Side-chain recognition between a minibinder and a RinA family regulator

The starting design is a helical minibinder of 90 residues with no reliably defined position on its target, a RinA family phage transcriptional regulator. All structures and binding changes described here are computed predictions, unconfirmed by measurement.

Target sequence: MSIIWKYLDKRSAAVDALKDYSSMKFIIEHTDDEIKAAYEKMGGVSSPQSDGMPRTHNPHAVEDRMIKGIEEIDVLKERYRQAVEYMAWFLPAWEELSEDERYVLEAFYGDGNEYGSSVIYKIADHFHIEQSSAYNKKNRALHHLTILLFGKS

Starting binder sequence: SAELREIDRLFLEVLPLQDELFDLGAEGVPADSPEVQRVIREIERVAAKLERAFERAGRSDELTEEQAGEVREDREFMQEFVRLLRRAAQ

This is the structural model for those sequences.
Amino acid sequence: MSIIWKYLDKRSAAVDALKDYSSMKFIIEHTDDEIKAAYEKMGGVSSPQSDGMPRTHNPHAVEDRMIKGIEEIDVLKERYRQAVEYMAWFLPAWEELSEDERYVLEAFYGDGNEYGSSVIYKIADHFHIEQSSAYNKKNRALHHLTILLFGKS
Amino acid sequence: SAELREIDRLFLEVLPLQDELFDLGAEGVPADSPEVQRVIREIERVAAKLERAFERAGRSDELTEEQAGEVREDREFMQEFVRLLRRAAQ
């Protein structure tokens, strides 16, 4: 396989990693709250009960809620493990980049809904440079990140 | 400055070619295909012009330290990109 094709595959994977960053951060920051919510649906939290509480007990209803809750929690825990593993790999490379490099890559590949021309104007204005230079800053930053994540080709 | 404008003009020429190469790679087109080899040759042609423009800009005393730094980084990236292309063509 040609060395350029190996590089292009790695470059594409680095872009995917950049696009996933905010989602992985959200998972790490909020999974505990989601687990708590799943636990409450299982009836795992004690609370004072009001008048009019159901008077019948159905062992299958309780068991069904617990099975469903355990399955949901297992999914949440696996997503969390994957997000932690992602961050262990991604963050050392991300932190090695300069502030300028991180700014450019966040603008291009972060949570923004803006497309390239709008992002290019923002970057060019921020650095007081031409549009072609803003594209080059993005390409240089992405190349550096690709090497940090996957090594030289 | 005249040097930076020349570099900008040449980048406007090479950037679409780089994007075309990225698209061909994403589509899985073989590296030895006529279309890929044509794009590589065009990129190398413009890169040679860019290298001379980078050298002229490097000798200019009209650039700020920041501008000179940007030119140096652009030159290094283009040299690395051309190195990758030459290995693909072999």

Each step makes substitutions in the running best, which is initially the starting binder.

1. L12S replaces Leu12 in binder helix 1, whose contacts are undefined in the starting model. The variant is predicted to gain affinity and becomes the running best. The binder now has a defined pose, but Ser12 only grazes target Ser132, which hardly explains the gain.

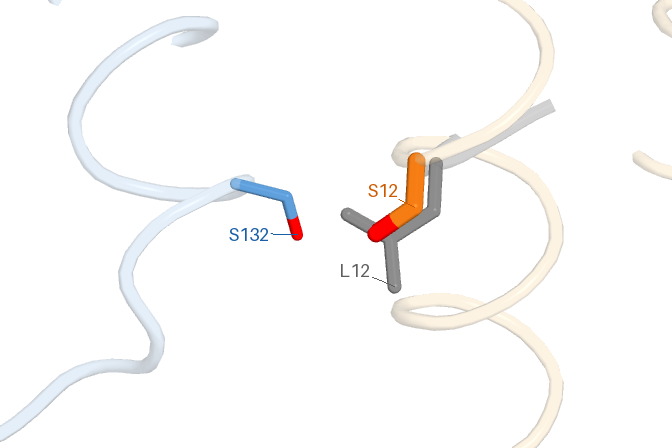
L12S beside target Ser132, with the old side chain gray, the new one orange and the target residue blue. Each close-up shows one of several predicted models, with close polar atoms joined by dashes; the text goes by what most predictions agree on, which may be fewer bonds.

2. E70K/F77E alters binder helix 3, where Glu70 forms salt bridges with target Lys137 and Arg140, and Phe77 lies against target Asn139, Arg140 and His143. Modelled binding is far weaker than for the running best, and no reliable pose remains. Charge reversal beside two basic residues and loss of the ring could each be responsible.

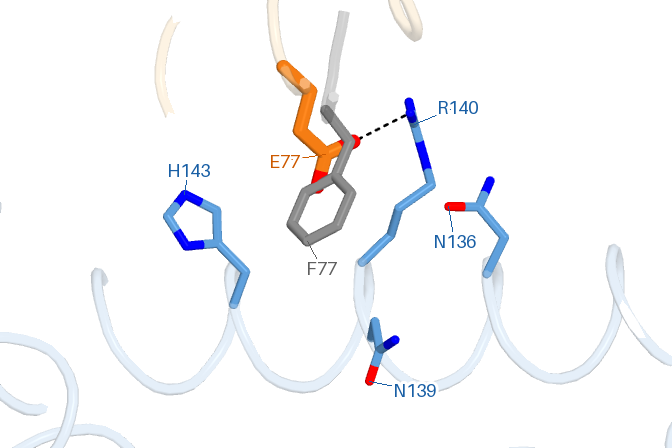
F77E with target Asn136, Asn139, Arg140 and His143.

3. L15R replaces a helix 1 leucine resting on target Ser132 and Tyr135. For predicted binding, the substitution is harmful. Arg15 keeps the Tyr135 contact but loses Ser132, suggesting that compact leucine fits here better than a long, charged chain.

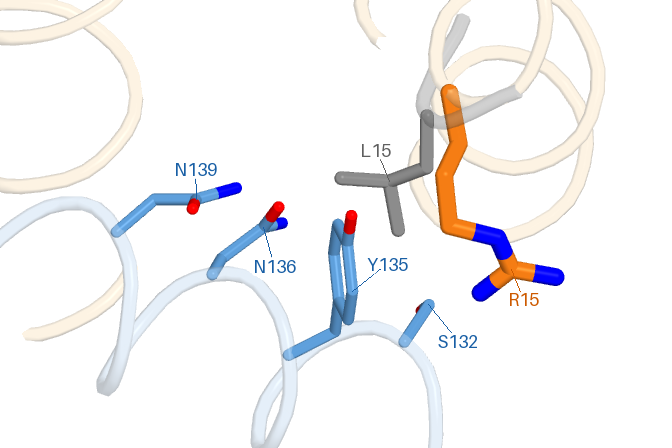
L15R with target Ser132, Tyr135, Asn136 and Asn139.

4. E80Q neutralizes a helix 3 glutamate in marginal contact with target His143 and Lys152. Judged against the running best, it confers diminished binding in the model. Gln80 gains a hydrogen bond to His143, which may not repay the loss of negative charge near a basic surface.

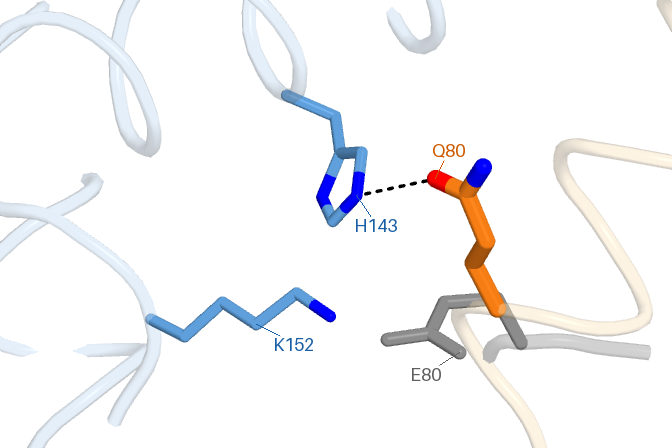
E80Q with target His143 and Lys152.

5. F11L/E66F/L84A/L85I spans helices 1 and 3. Binder Phe11, Leu84 and Leu85 meet target Asn136, Tyr7 and Ile4 respectively, while Glu66 has no lasting partner. The variant is expected to lose affinity. Ala84 no longer reaches Tyr7, and the other new side chains only skim the target. Thinner packing probably outweighs the contacts gained by binder Leu15 and Glu80 with target Asn136 and His143.

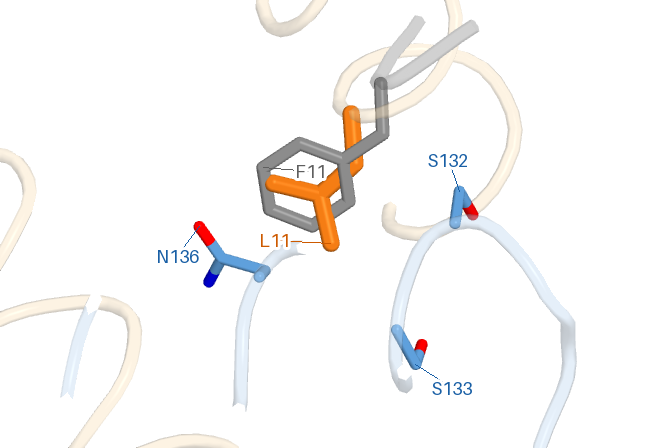
F11L with target Ser132, Ser133 and Asn136.

6. D8H/L21F/F22W/E70Q changes the salt-bridging Glu70 and three helix 1 residues. Asp8 hydrogen-bonds to target Ser132 and abuts the like-charged target Glu130, Leu21 touches target Trp5, and Phe22 covers target Leu8 and Arg11. Against the running best, computed binding is much weaker. The pose becomes uncertain, perhaps through crowding by larger rings or loss of the salt bridges.

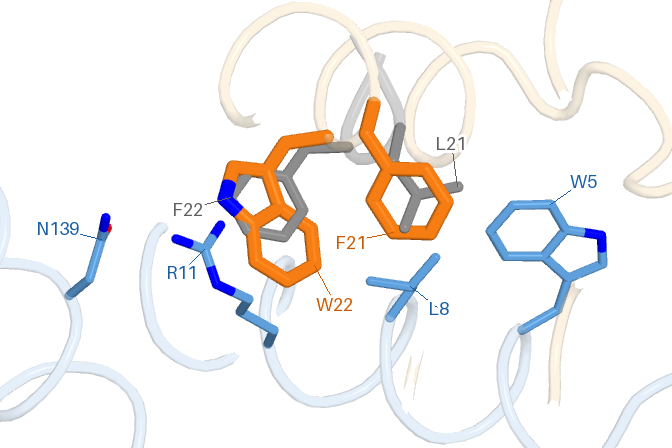
F22W and L21F with target Trp5, Leu8, Arg11 and Asn139.

7. F77S/A88W exchanges two helix 3 residues: the ring lying on target Asn139, Arg140 and His143, and an alanine against target Ile4. The pair is predicted to be very harmful to binding. The binder cannot be placed with confidence; serine may leave a gap, and tryptophan may lack room.

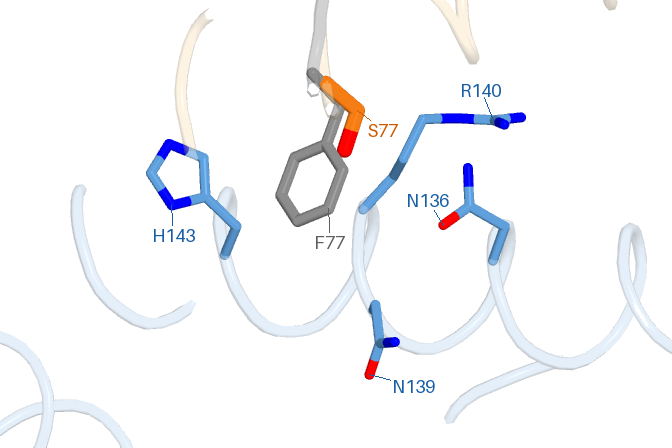
F77S, laid onto the earlier design's pose, with target Asn136, Asn139, Arg140 and His143.

8. F77L changes only the ring that meets target Asn139, Arg140 and His143. It confers greatly diminished predicted binding, and no dependable pose emerges. Since leucine is also nonpolar, the site seems to need more than hydrophobicity, probably a broad, flat face against the arginine and histidine.

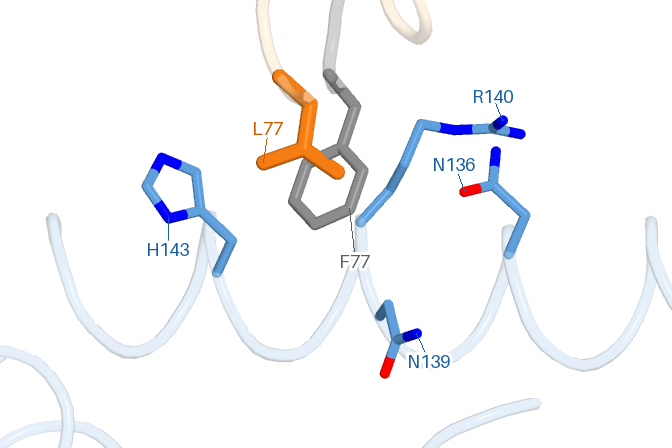
F77L with target Asn136, Asn139, Arg140 and His143.

9. A31L/E70R replaces a loop alanine touching target Trp5 and the glutamate paired with target Lys137 and Arg140. The variant is predicted to lose much of its affinity. Its position is unresolved, and although repulsion of Arg70 by the basic pair is plausible, the larger Leu31 may contribute.

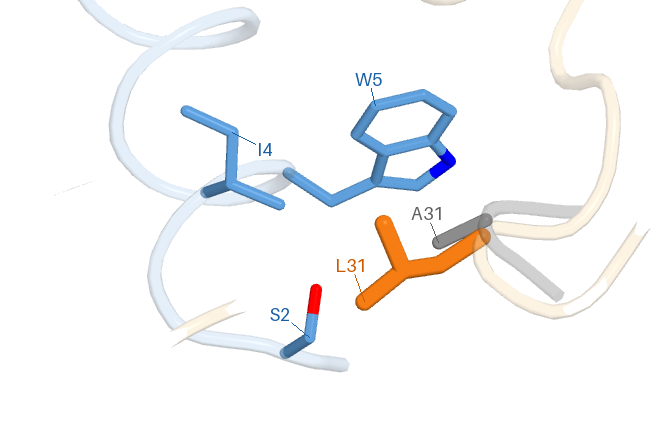
A31L with target Ser2, Ile4 and Trp5.

10. F22H/V36R alters Phe22, seated on target Leu8 and Arg11, and Val36 of helix 2, set against target Trp5. Compared with the running best, modelled binding is far weaker, with no settled pose. Both substitutions put polar groups in place of nonpolar ones, and these are probably costly to bury.

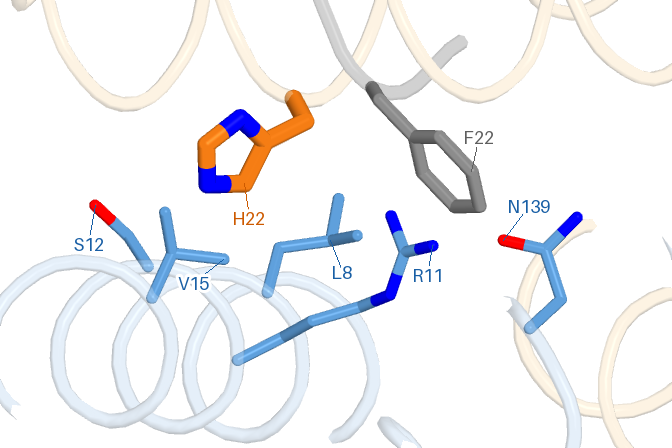
F22H with target Leu8, Arg11, Ser12, Val15 and Asn139.

11. L84Y replaces the helix 3 leucine that leans on target Tyr7. For computed binding, this is severely harmful. The new contacts cannot be assigned, but the long, rigid ring may not fit the space that leucine occupies.

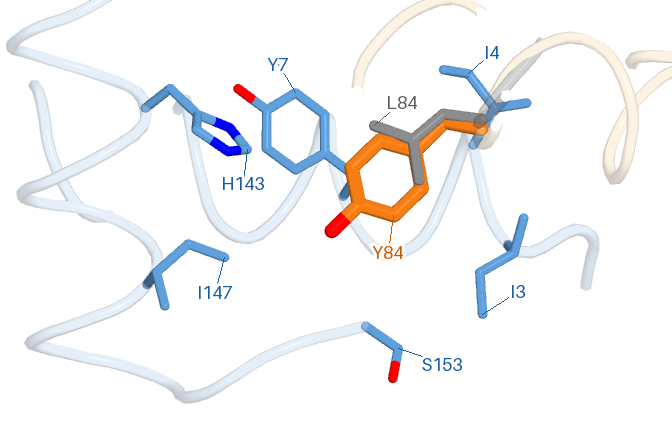
L84Y with target Ile3, Ile4, Tyr7, His143, Ile147 and Ser153.

12. Q18Y/P30I/A31I/L85I changes Gln18 in helix 1, which brushes target Asn139; the loop's Pro30, which has no persistent contact; and Ala31 and Leu85, which meet target Trp5 and Ile4. Judged against the running best, the set confers sharply diminished binding in the model. No clear pose survives. Losing proline may loosen the loop, but no single cause can be identified.

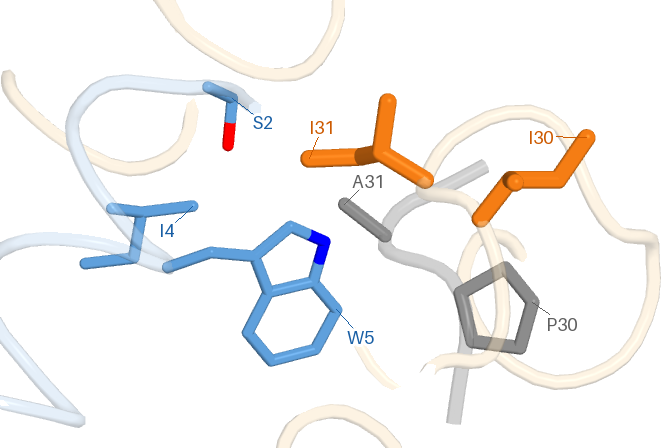
A31I and P30I with target Ser2, Ile4 and Trp5.

13. V36E puts an acid in place of the helix 2 valine beside target Trp5. The variant is expected to lose affinity, and its placement is uncertain. The indole ring probably prefers a nonpolar neighbor, a reading consistent with the Arg36 variant of step 10.

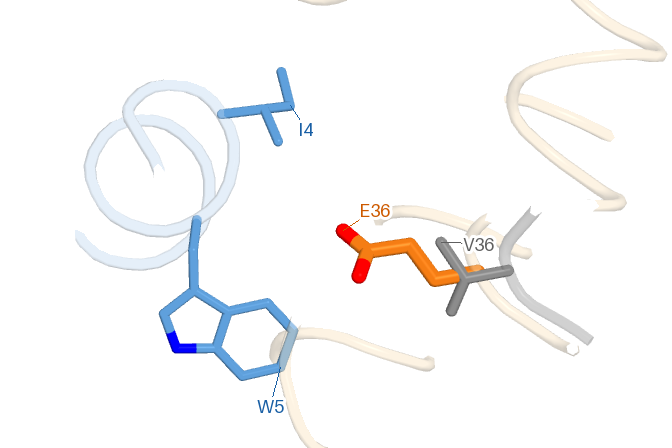
V36E with target Ile4 and Trp5.

14. F77Q substitutes an amide for the ring against target Asn139, Arg140 and His143. Predicted binding is far weaker than for the running best, which still carries only L12S. The pose is again undefined, and hydrogen-bonding capacity apparently cannot replace aromatic packing.

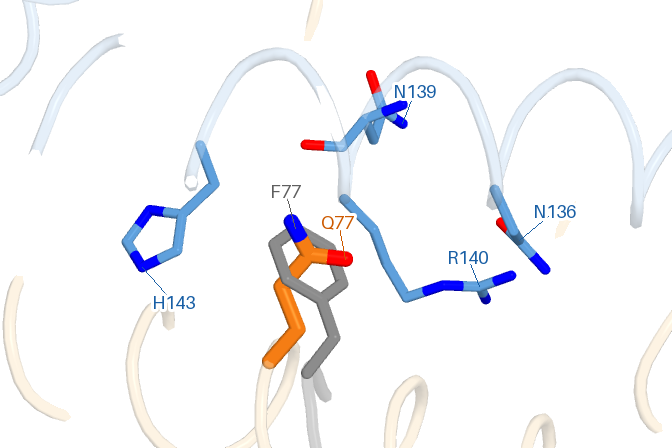
F77Q with target Asn136, Asn139, Arg140 and His143.

15. E73Q/E80D alters two helix 3 glutamates. Glu73 lies along target Arg140 and forms a salt bridge with it, while Glu80 lightly touches target His143 and Lys152. The pair is highly beneficial to predicted binding and is carried forward. Gln73 stays against Arg140, now with a hydrogen bond, and Asp80 hydrogen-bonds to His143. Binder Asp8 gains hydrogen bonds to target Ser132 and Ser133, although binder Glu70 comes near the like-charged target Asp100. Unlike Gln80 in step 4, Asp80 bonds to the histidine while keeping its charge. This may help, but neither substitution is tested alone.

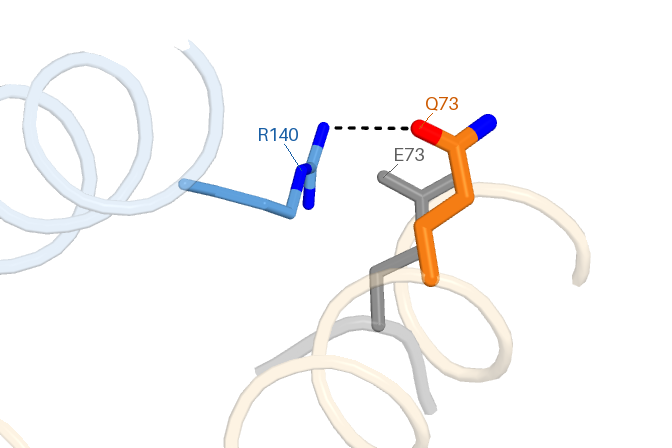
E73Q with target Arg140.

16. L15R/A31V/F77Y/R87E changes Leu15, on target Ser132 and Tyr135; Ala31, on target Trp5; and Phe77, on target Asn139, Arg140 and His143. It also replaces Arg87 of helix 3, which touches target Ile3 and hydrogen-bonds to the backbone of target Ser153. The set confers improved computed binding and becomes the running best. Val31 adds target Ser2 to its contacts, and Tyr77 keeps the ring's partners, whereas Arg15 retains only Tyr135 and Glu87 only Ile3. Binder Leu21 gains contact with target Ile4 as binder Ala88 loses it, and binder Asp80 settles against His143. Added packing may explain the gain, but the credit cannot be divided, and L15R alone is unfavorable in step 3.

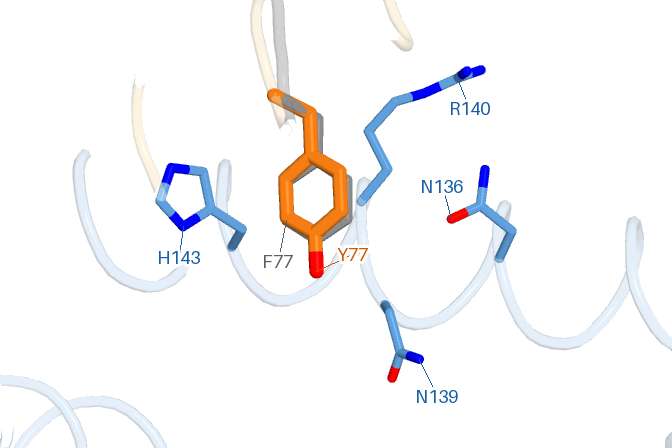
F77Y with target Asn136, Asn139, Arg140 and His143.

The best design overall is L12S/L15R/A31V/E73Q/F77Y/E80D/R87E. It has a well-defined modelled interface and is predicted to bind far better than the starting design.

Final binder sequence: SAELREIDRLFSEVRPLQDELFDLGAEGVPVDSPEVQRVIREIERVAAKLERAFERAGRSDELTEEQAGEVRQDREYMQDFVRLLREAAQ

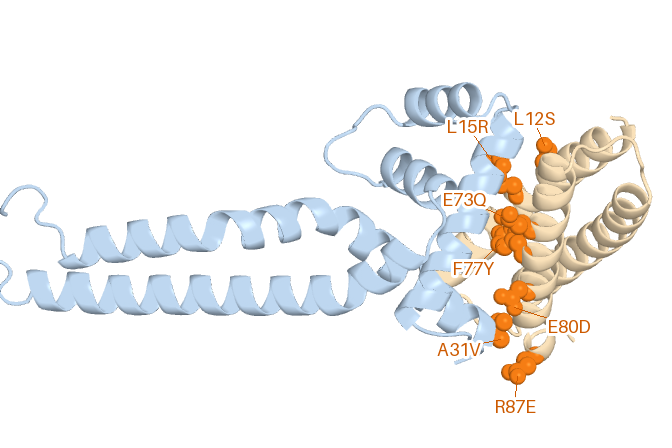
The final complex, with the target pale blue, the binder pale orange and side chains that differ from the start as orange spheres.

The predictions most clearly favor an aromatic ring, Phe or Tyr, at binder position 77, against target Asn139, Arg140 and His143. Acidic and polar binder residues surround it: Glu70 pairs with target Lys137 and Arg140, Gln73 and Asp74 also engage Arg140, and Asp80 bonds to His143. From helix 1, Asp8 bonds to target Ser132 and Ser133, while Phe11 and Arg15 rest on target Asn136 and Tyr135.

Around the target's N-terminal helix, the favored binder side chains are mainly nonpolar: Leu21, Val31 and Val36 around Trp5, Phe22 on Leu8 and Arg11, Leu84 on Tyr7, and Leu85 on Ile4. Single substitutions argue against a nonaromatic residue at binder position 77, tyrosine at 84, glutamate at 36 and glutamine at 80, and suggest that leucine may suit 15 better than arginine. The predictions also disfavor replacing binder Glu70 or Phe22, though that evidence comes only from combined substitutions.